Designing a minibinder for XisI

The target is the XisI protein of Armatimonas sp., or possibly one domain of it, and the binder is a helical protein of 67 residues.

Target sequence: MDSVKEIIKQILSEYVEFFGIQPNMEIEAIFDDEKGHYELLQHGWIGNRRVHGVFLHLDVKGEKIWIQHDGTSDGIATDLMEAGISPKQIILAFRSPSEREGGIFAVA

Starting binder: DRLDFLLPRFKDNPEAEELVESLQEMSPEDALKTFEDYIKSANFDDIDDSIMFALFKVWRELKRLAQ

Predicted starting complex, target first:
Amino acid sequence: MDSVKEIIKQILSEYVEFFGIQPNMEIEAIFDDEKGHYELLQHGWIGNRRVHGVFLHLDVKGEKIWIQHDGTSDGIATDLMEAGISPKQIILAFRSPSEREGGIFAVA
Amino acid sequence: DRLDFLLPRFKDNPEAEELVESLQEMSPEDALKTFEDYIKSANFDDIDDSIMFALFKVWRELKRLAQ
């Protein structure tokens, strides 16, 4: 089907599988292929402290991937490029449009 | 070795570095099971994010090697 969307779901599912090994933490995948939304929601408890938040949020618009939120330390764009996605298909949407200028990624 | 490229990420975590070194002496299937048992039992409340994601990269490489 859409190879960009399938690549994203494979990568995000690996994060779900790895972080789900811990018994007290849950990572929940929310994928909408029709609208192109791909999100990982993290929730759980560290002792008495509630953990809840978006871990990853990618939107697919055409052949382009908009990284709306990136909770990884190495950058999810690294995983996408290792899987064969061109940096020109990737927008760091968490940066302002002017801040996107001059890098290897697309502005829009 | 197959995980050597990840070892520098653990220079400040000798327990994890030693674990990863020992995994390289096992079959991929045994290494994956051993590593997942370690992850399941470990306390990651205060672990540095960079170490956590290095562990993810080890796990992903072991999964590839074990298939």

The target site includes a helix bearing E14, Y15, E17, F18, F19 and I21, the loop from Q22 to M25, I46 on a strand, and the loop from T72 to D74, followed by helical D79 and E82. All structures and outcomes here come from comparing computed models of the complex, and none is measured. Mutations always refer to the binder. Each variant is made from, and compared with, the parent sequence, meaning the best design so far.

1. Problem: Binder R9 forms a salt bridge with target D74, and binder F56 packs against target E14, Y15 and F18. In the model, do R9M and F56M tighten or loosen the complex? Solution: They loosen it, so the parent sequence stays. M9 has no steady contact, and M56 no longer packs on E14. Losing either the charge or the broad ring could be responsible.

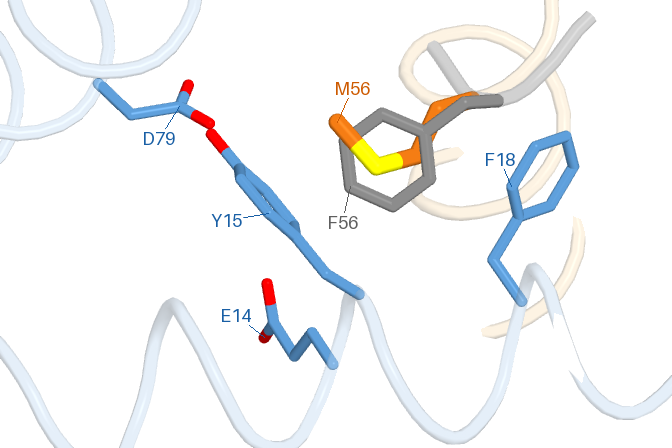
F56M beside target E14, Y15, F18 and D79, with the old side chain in gray, the new one in orange and target residues in blue. In every panel, a dashed line is a polar contact in that particular model; some don't hold up in repeat predictions, and the text doesn't count them.

2. Problem: Binder I39 packs on target F18 and I21 and hydrogen-bonds to Q22 through the backbone, while binder K40 grazes target I21, Q22 and P23. Does the I39L, K40M variant at least equal the parent sequence in predicted binding? Solution: Yes, it roughly matches it, though without replacing it. Leucine reproduces isoleucine's contacts, as a similar hydrocarbon might, and M40 remains marginal.

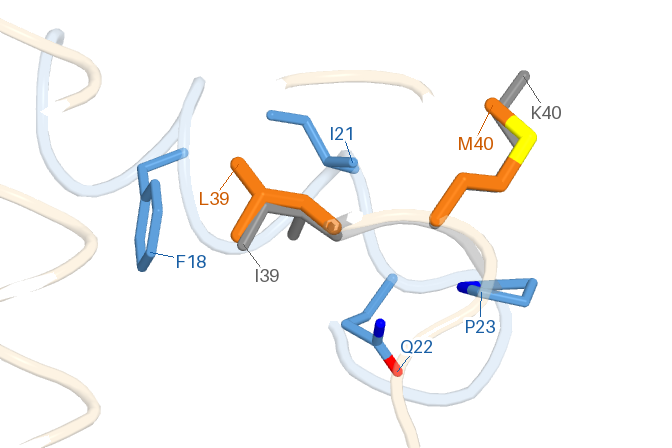
I39L and K40M with target F18, I21, Q22 and P23.

3. Problem: Binder A42 makes a backbone hydrogen bond to target Q22, and binder F56 lies against target E14, Y15 and F18. After A42Q and F56W, how does predicted binding compare? Solution: It is comparable, and neither mutation is kept. Q42 preserves the bond. W56 retains the packing and adds a hydrogen bond to Y15, suggesting room for a larger aromatic ring.

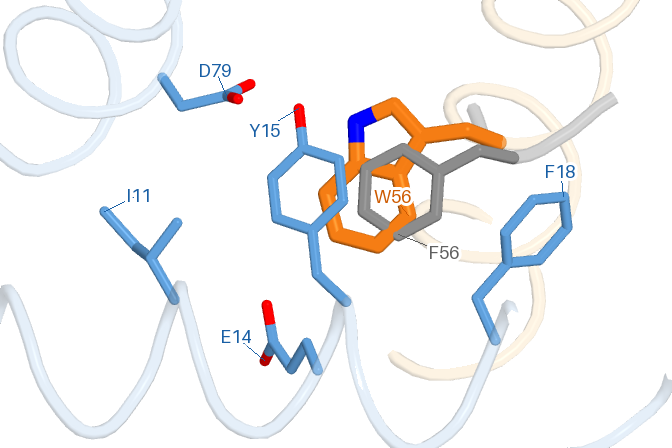
F56W with target I11, E14, Y15, F18 and D79.

4. Problem: Binder I39 rests on target F18 and I21, and binder R60 forms salt bridges with target E14, D79 and E82. Would the model prefer the I39T, R60K variant? Solution: No, neither design is favored, so the parent sequence stands. T39 loses its packing and its bond to Q22, while K60 still pairs with E14 and D79. New packing by binder F35 and L55 on target F18 may compensate.

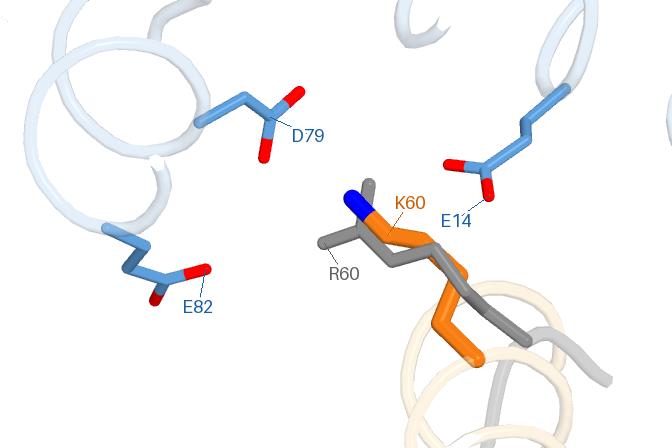
R60K with target E14, D79 and E82.

5. Problem: In the binder's loop, F44 packs on target Q22 and D45 on target I46. Do F44Y and D45G tighten or loosen the modelled complex? Solution: Neither; it is essentially unchanged, and both are dropped. Y44 reaches further, to target F19, M25 and I46, but G45 hardly meets I46 and binder I39 loses its bond to Q22. Gains and losses may cancel.

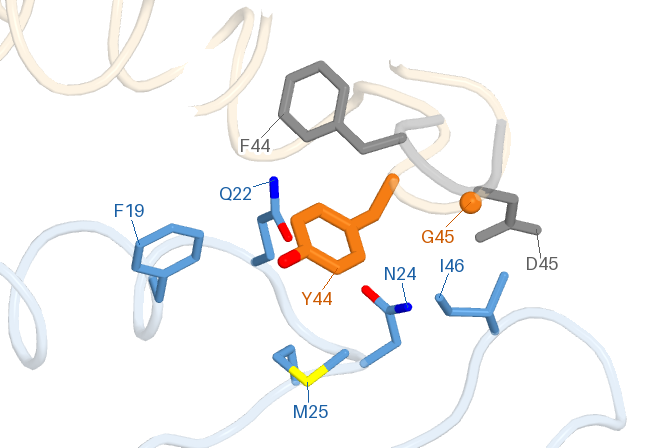
F44Y and D45G with target F19, Q22, N24, M25 and I46.

6. Problem: Binder D45 touches target I46, and binder S50 brushes target S73. Is the D45R, S50A variant predicted to be at least as good as the parent sequence? Solution: Yes, it is about level, but is not adopted. R45 still packs on I46 and A50 stays peripheral. Charge at position 45 seems to matter little, plausibly because its partner is uncharged.

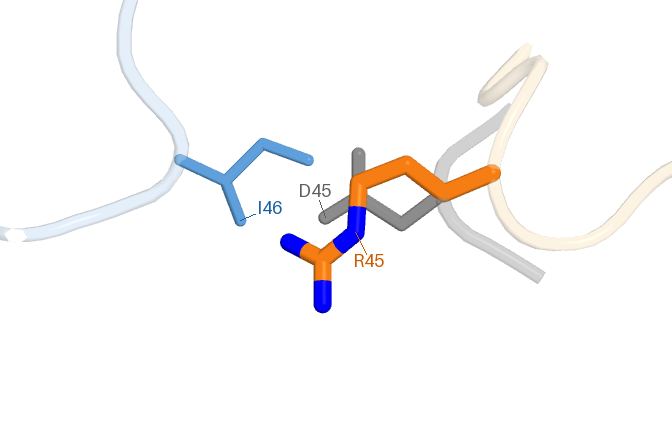
D45R beside target I46.

7. Problem: Binder F44 contacts target Q22, and binder F56 covers target E14, Y15 and F18. How does the binder fare in the prediction after F44H and F56V? Solution: It binds far worse, and the parent sequence stays. H44 only skims target Q22 and M25, V56 loses E14, and binder R60 loses its bridge to target E82. Thinner packing at both positions is a likely cause.

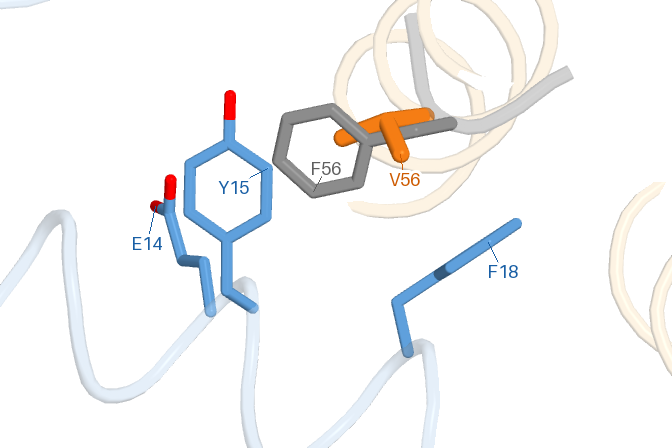
F56V with target E14, Y15 and F18.

8. Problem: Binder F35 has only glancing contact with target F18, as does binder D49 with target S73. Would the F35Y, D49L variant be preferred? Solution: No, the parent sequence is predicted to bind far better and is retained. Y35 has no steady target contact, and L49 remains at the fringe. The contacts do not explain so large a drop.

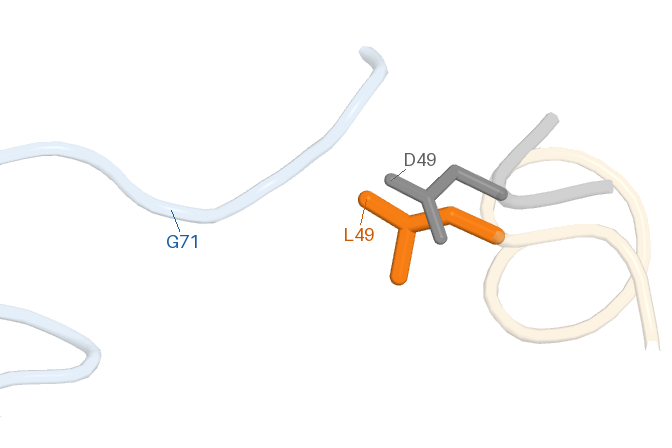
D49L near target G71.

9. Problem: Binder K40 skims target I21, Q22 and P23, while binder R60 pairs with target E14, D79 and E82. Do K40M and R60D tighten or loosen the computed complex? Solution: They loosen it greatly and are discarded. The model cannot place this binder reliably. Since K40M was tolerated in variant 2, the likelier cause is D60, whose negative charge would repel the acidic cluster.

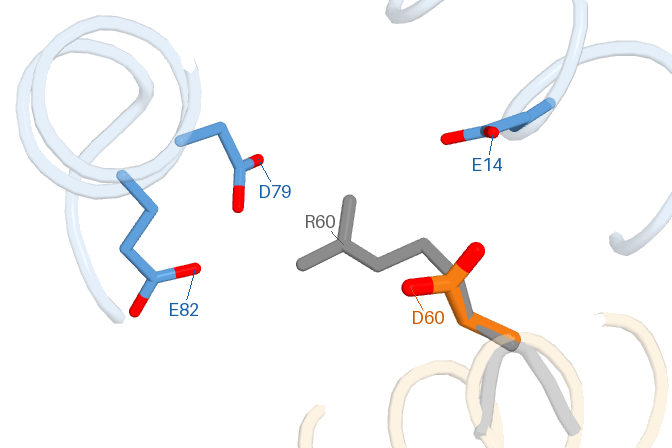
R60D with target E14, D79 and E82, the variant overlaid on the earlier design's pose.

10. Problem: Binder A42 bonds through the backbone to target Q22, and binder D45 packs on target I46. Does the A42V, D45N variant at least equal the parent sequence? Solution: Yes, it surpasses it in predicted binding and becomes the new parent sequence. Both contacts persist, while binder K40 and W59 gain packing on target I21, and binder F44 on target F18. The loop may sit better, but similar gains appeared in neutral variants, so the cause is uncertain.

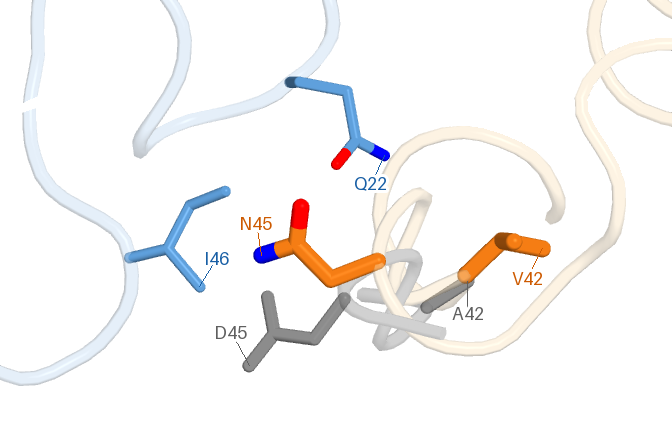
A42V and D45N with target Q22 and I46.

11. Problem: Binder D49 lies at the edge of target S73, and binder L55 scarcely reaches target F18. How does modelled binding compare after D49N and L55F? Solution: It is much the same, so neither is carried forward. N49 stays peripheral and the new phenylalanine packs on F18. An added contact evidently need not improve a design.

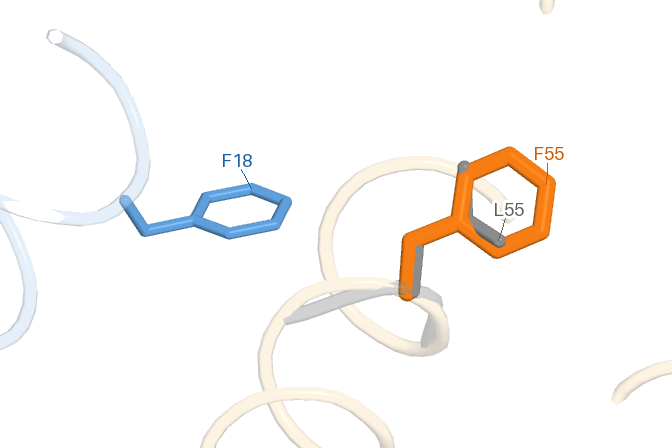
L55F beside target F18.

12. Problem: Binder M52 packs on target F19, and binder R60 bridges to target E14, D79 and E82. Would the prediction favor the M52L, R60N variant? Solution: No, the designs are about even, and the parent sequence stands. L52 shifts to target F55, N60 hydrogen-bonds to E14, and binder R9 loses its bridge to target D74. A new salt bridge from binder D46 to target R49 may help offset the losses, so a positive charge at 60 appears not to be indispensable.

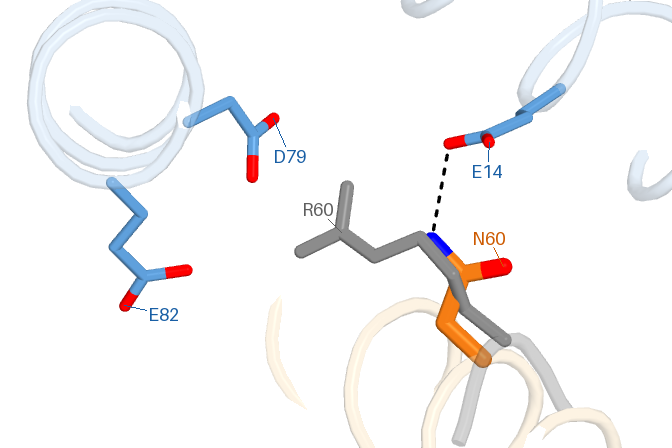
R60N with target E14, D79 and E82.

13. Problem: Binder F44 now packs on target F18, F19 and Q22, while binder R60 engages target E14, D79 and E82. In the model, do F44L and R60V tighten or loosen the complex? Solution: They loosen it and are not kept. L44 preserves the packing and adds a backbone hydrogen bond to Q22, but V60 only grazes E14. Valine can offer the acids neither a charge nor a side-chain hydrogen bond, making it the likelier cause.

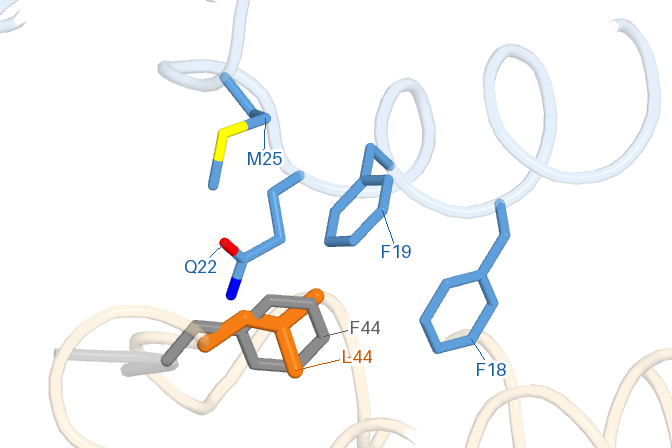
F44L with target F18, F19, Q22 and M25.

14. Problem: Binder E25 has no steady target contact, whereas binder F53 packs on target Y15, F19, F55, T72 and S73. Does the E25S, F53Q variant match the parent sequence or better? Solution: Yes, it is predicted to exceed it and takes its place. Q53 hydrogen-bonds to Y15 and to the backbone of target S73 and D74, and binder K57 gains a bridge to D74. An amide probably suits these polar groups better than a ring, though S25, still without steady contact, could contribute indirectly.

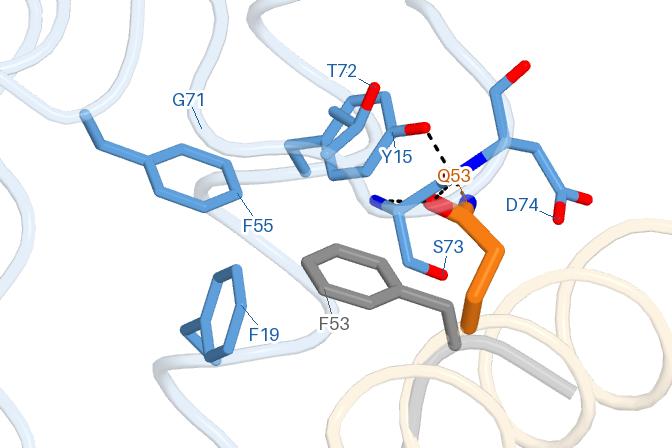
F53Q with target Y15, F19, F55, G71, T72, S73 and D74.

15. Problem: Binder K40 packs on target I21, and binder F44 on target F18, F19 and Q22. Where do K40A and F44L leave predicted binding? Solution: It is comparable, and the parent sequence stays. A40 makes only faint contact, and L44 keeps F19 and Q22 but loses F18. The lost packing seems dispensable here.

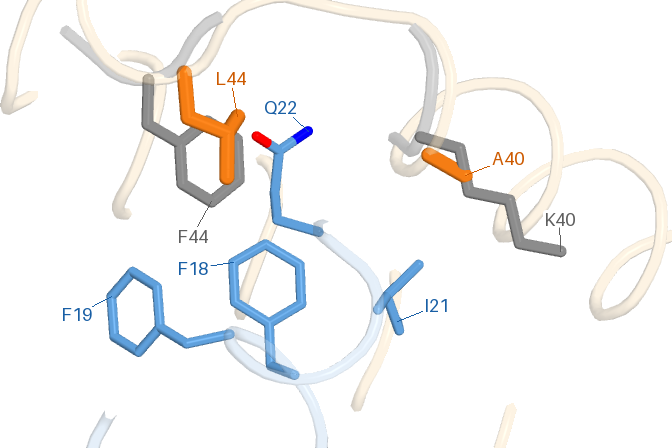
F44L and K40A with target F18, F19, I21 and Q22.

16. Problem: Binder F56 packs on target E14, Y15 and F18, and binder R60 pairs with target E14, D79 and E82. Would the F56I, R60H variant be preferred? Solution: No, the parent sequence binds far better in the model and is retained. I56 trades E14 for target F19, and H60, usually uncharged, forms no salt bridge. Binder R9 and Q53 also lose their bonds to the target loop around D74. Changing both neighbors of E14 may unsettle the wider interface.

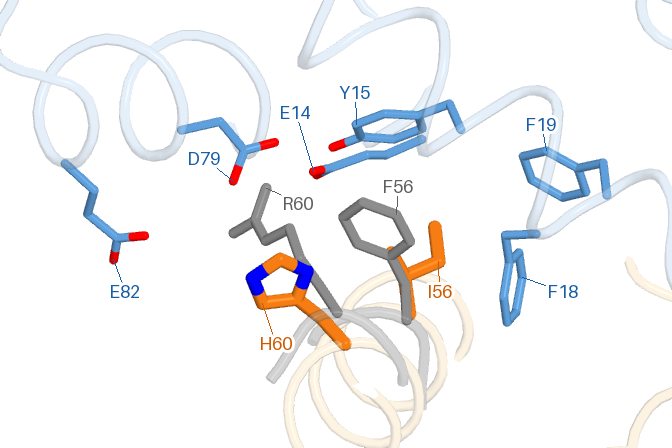
F56I and R60H with target E14, Y15, F18, F19, D79 and E82.

17. Problem: Binder F44 packs on target F18, F19 and Q22, and binder M52 on F18 and F19. Do F44L and M52V tighten or loosen the modelled complex? Solution: They tighten it, giving a new parent sequence. L44 retains the packing and adds a backbone hydrogen bond to Q22, while V52 touches just F19. F44L brought no gain in variants 13 and 15, so its effect may depend on its companion; perhaps the smaller valine lets the loop settle closer.

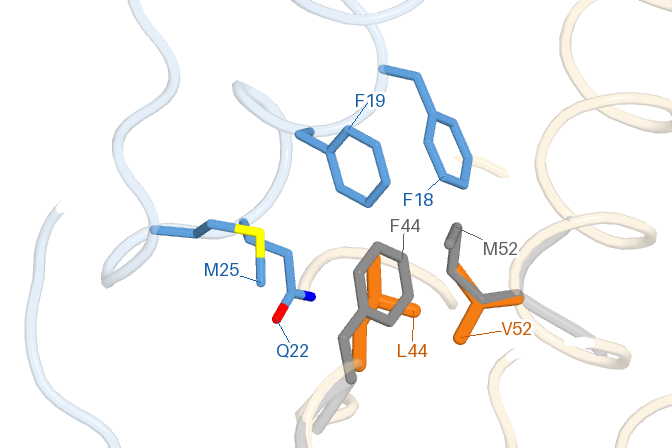
F44L and M52V with target F18, F19, Q22 and M25.

18. Problem: Binder R9 bridges to target D74, and binder L55 brushes target F18. Is the R9M, L55R variant expected to bind at least as well as the parent sequence? Solution: No, it falls far short and is dropped. M9 loses the bridge, R55 remains marginal, and binder Q53 loses its bond to the D74 backbone. A weaker hold on that loop, or a charge beside hydrophobic F18, could explain the decline.

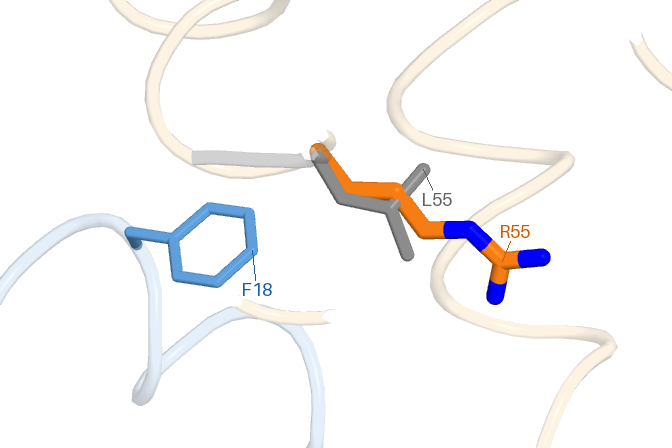
L55R beside target F18.

19. Problem: Binder R9 pairs with target D74, and binder V42 bonds through the backbone to target Q22. How does predicted binding compare after R9Q and V42A? Solution: It is far worse, so the parent sequence stays. Q9 has no steady contact. A42 keeps its bond, but binder L44 loses its own to Q22, and binder Q53 lets go of target S73. Every variant replacing R9 fares worse, which implicates the arginine, although it is never changed alone.

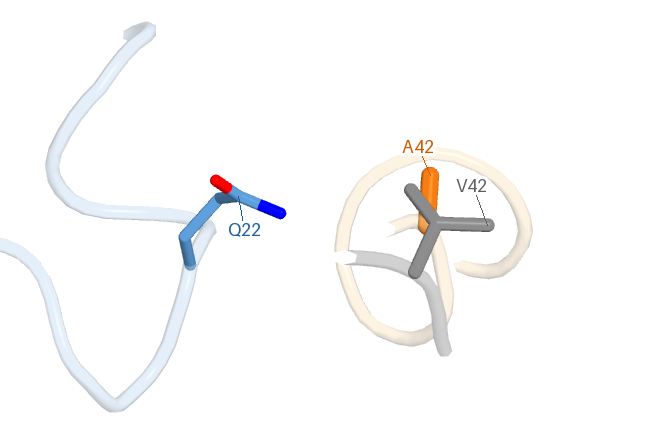
V42A beside target Q22.

The best design is variant 17, which carries E25S, A42V, F44L, D45N, M52V and F53Q. It is predicted to bind far better than the starting binder, with a confidently modelled interface.

Final binder: DRLDFLLPRFKDNPEAEELVESLQSMSPEDALKTFEDYIKSVNLNDIDDSIVQALFKVWRELKRLAQ

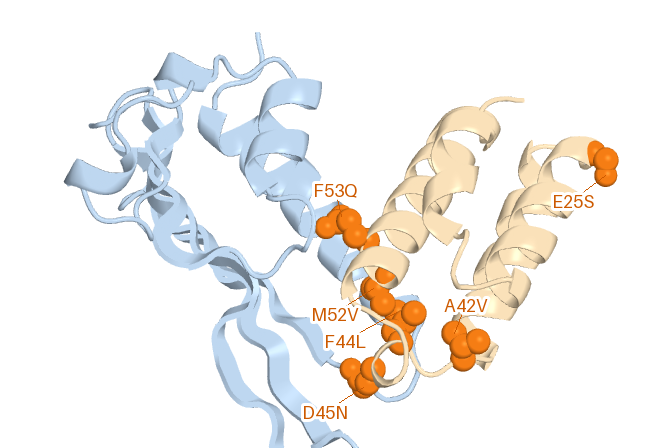
The final complex, with the target in pale blue, the binder in pale orange and side chains that differ from the start as orange spheres.

The predictions favor a hydrophobic center flanked by positive charges, though paired mutations leave individual contributions uncertain. Binder position 56 does best with an aromatic ring against target E14, Y15 and F18, with binder W59 and I39 covering target F18 and I21. Binder L44 and V52 together suit target F19, and the backbone at binder positions 39, 42 and 44 holds target Q22. Glutamine at binder position 53 is favored for hydrogen bonding to target Y15 and the backbone of S73 and D74.

Around this center, binder R9, K57, R60 and K63 meet the target's acidic D74, E14, D79, E82 and E17. Position 60 also tolerates lysine or asparagine in the variants tried, while binder positions 40 and 45 are permissive. The predictions argue against removing R9, putting a nonaromatic residue at 56, or placing aspartate, valine or histidine at 60. F35Y with D49L, and the variants containing F44H or L55R, also fare poorly.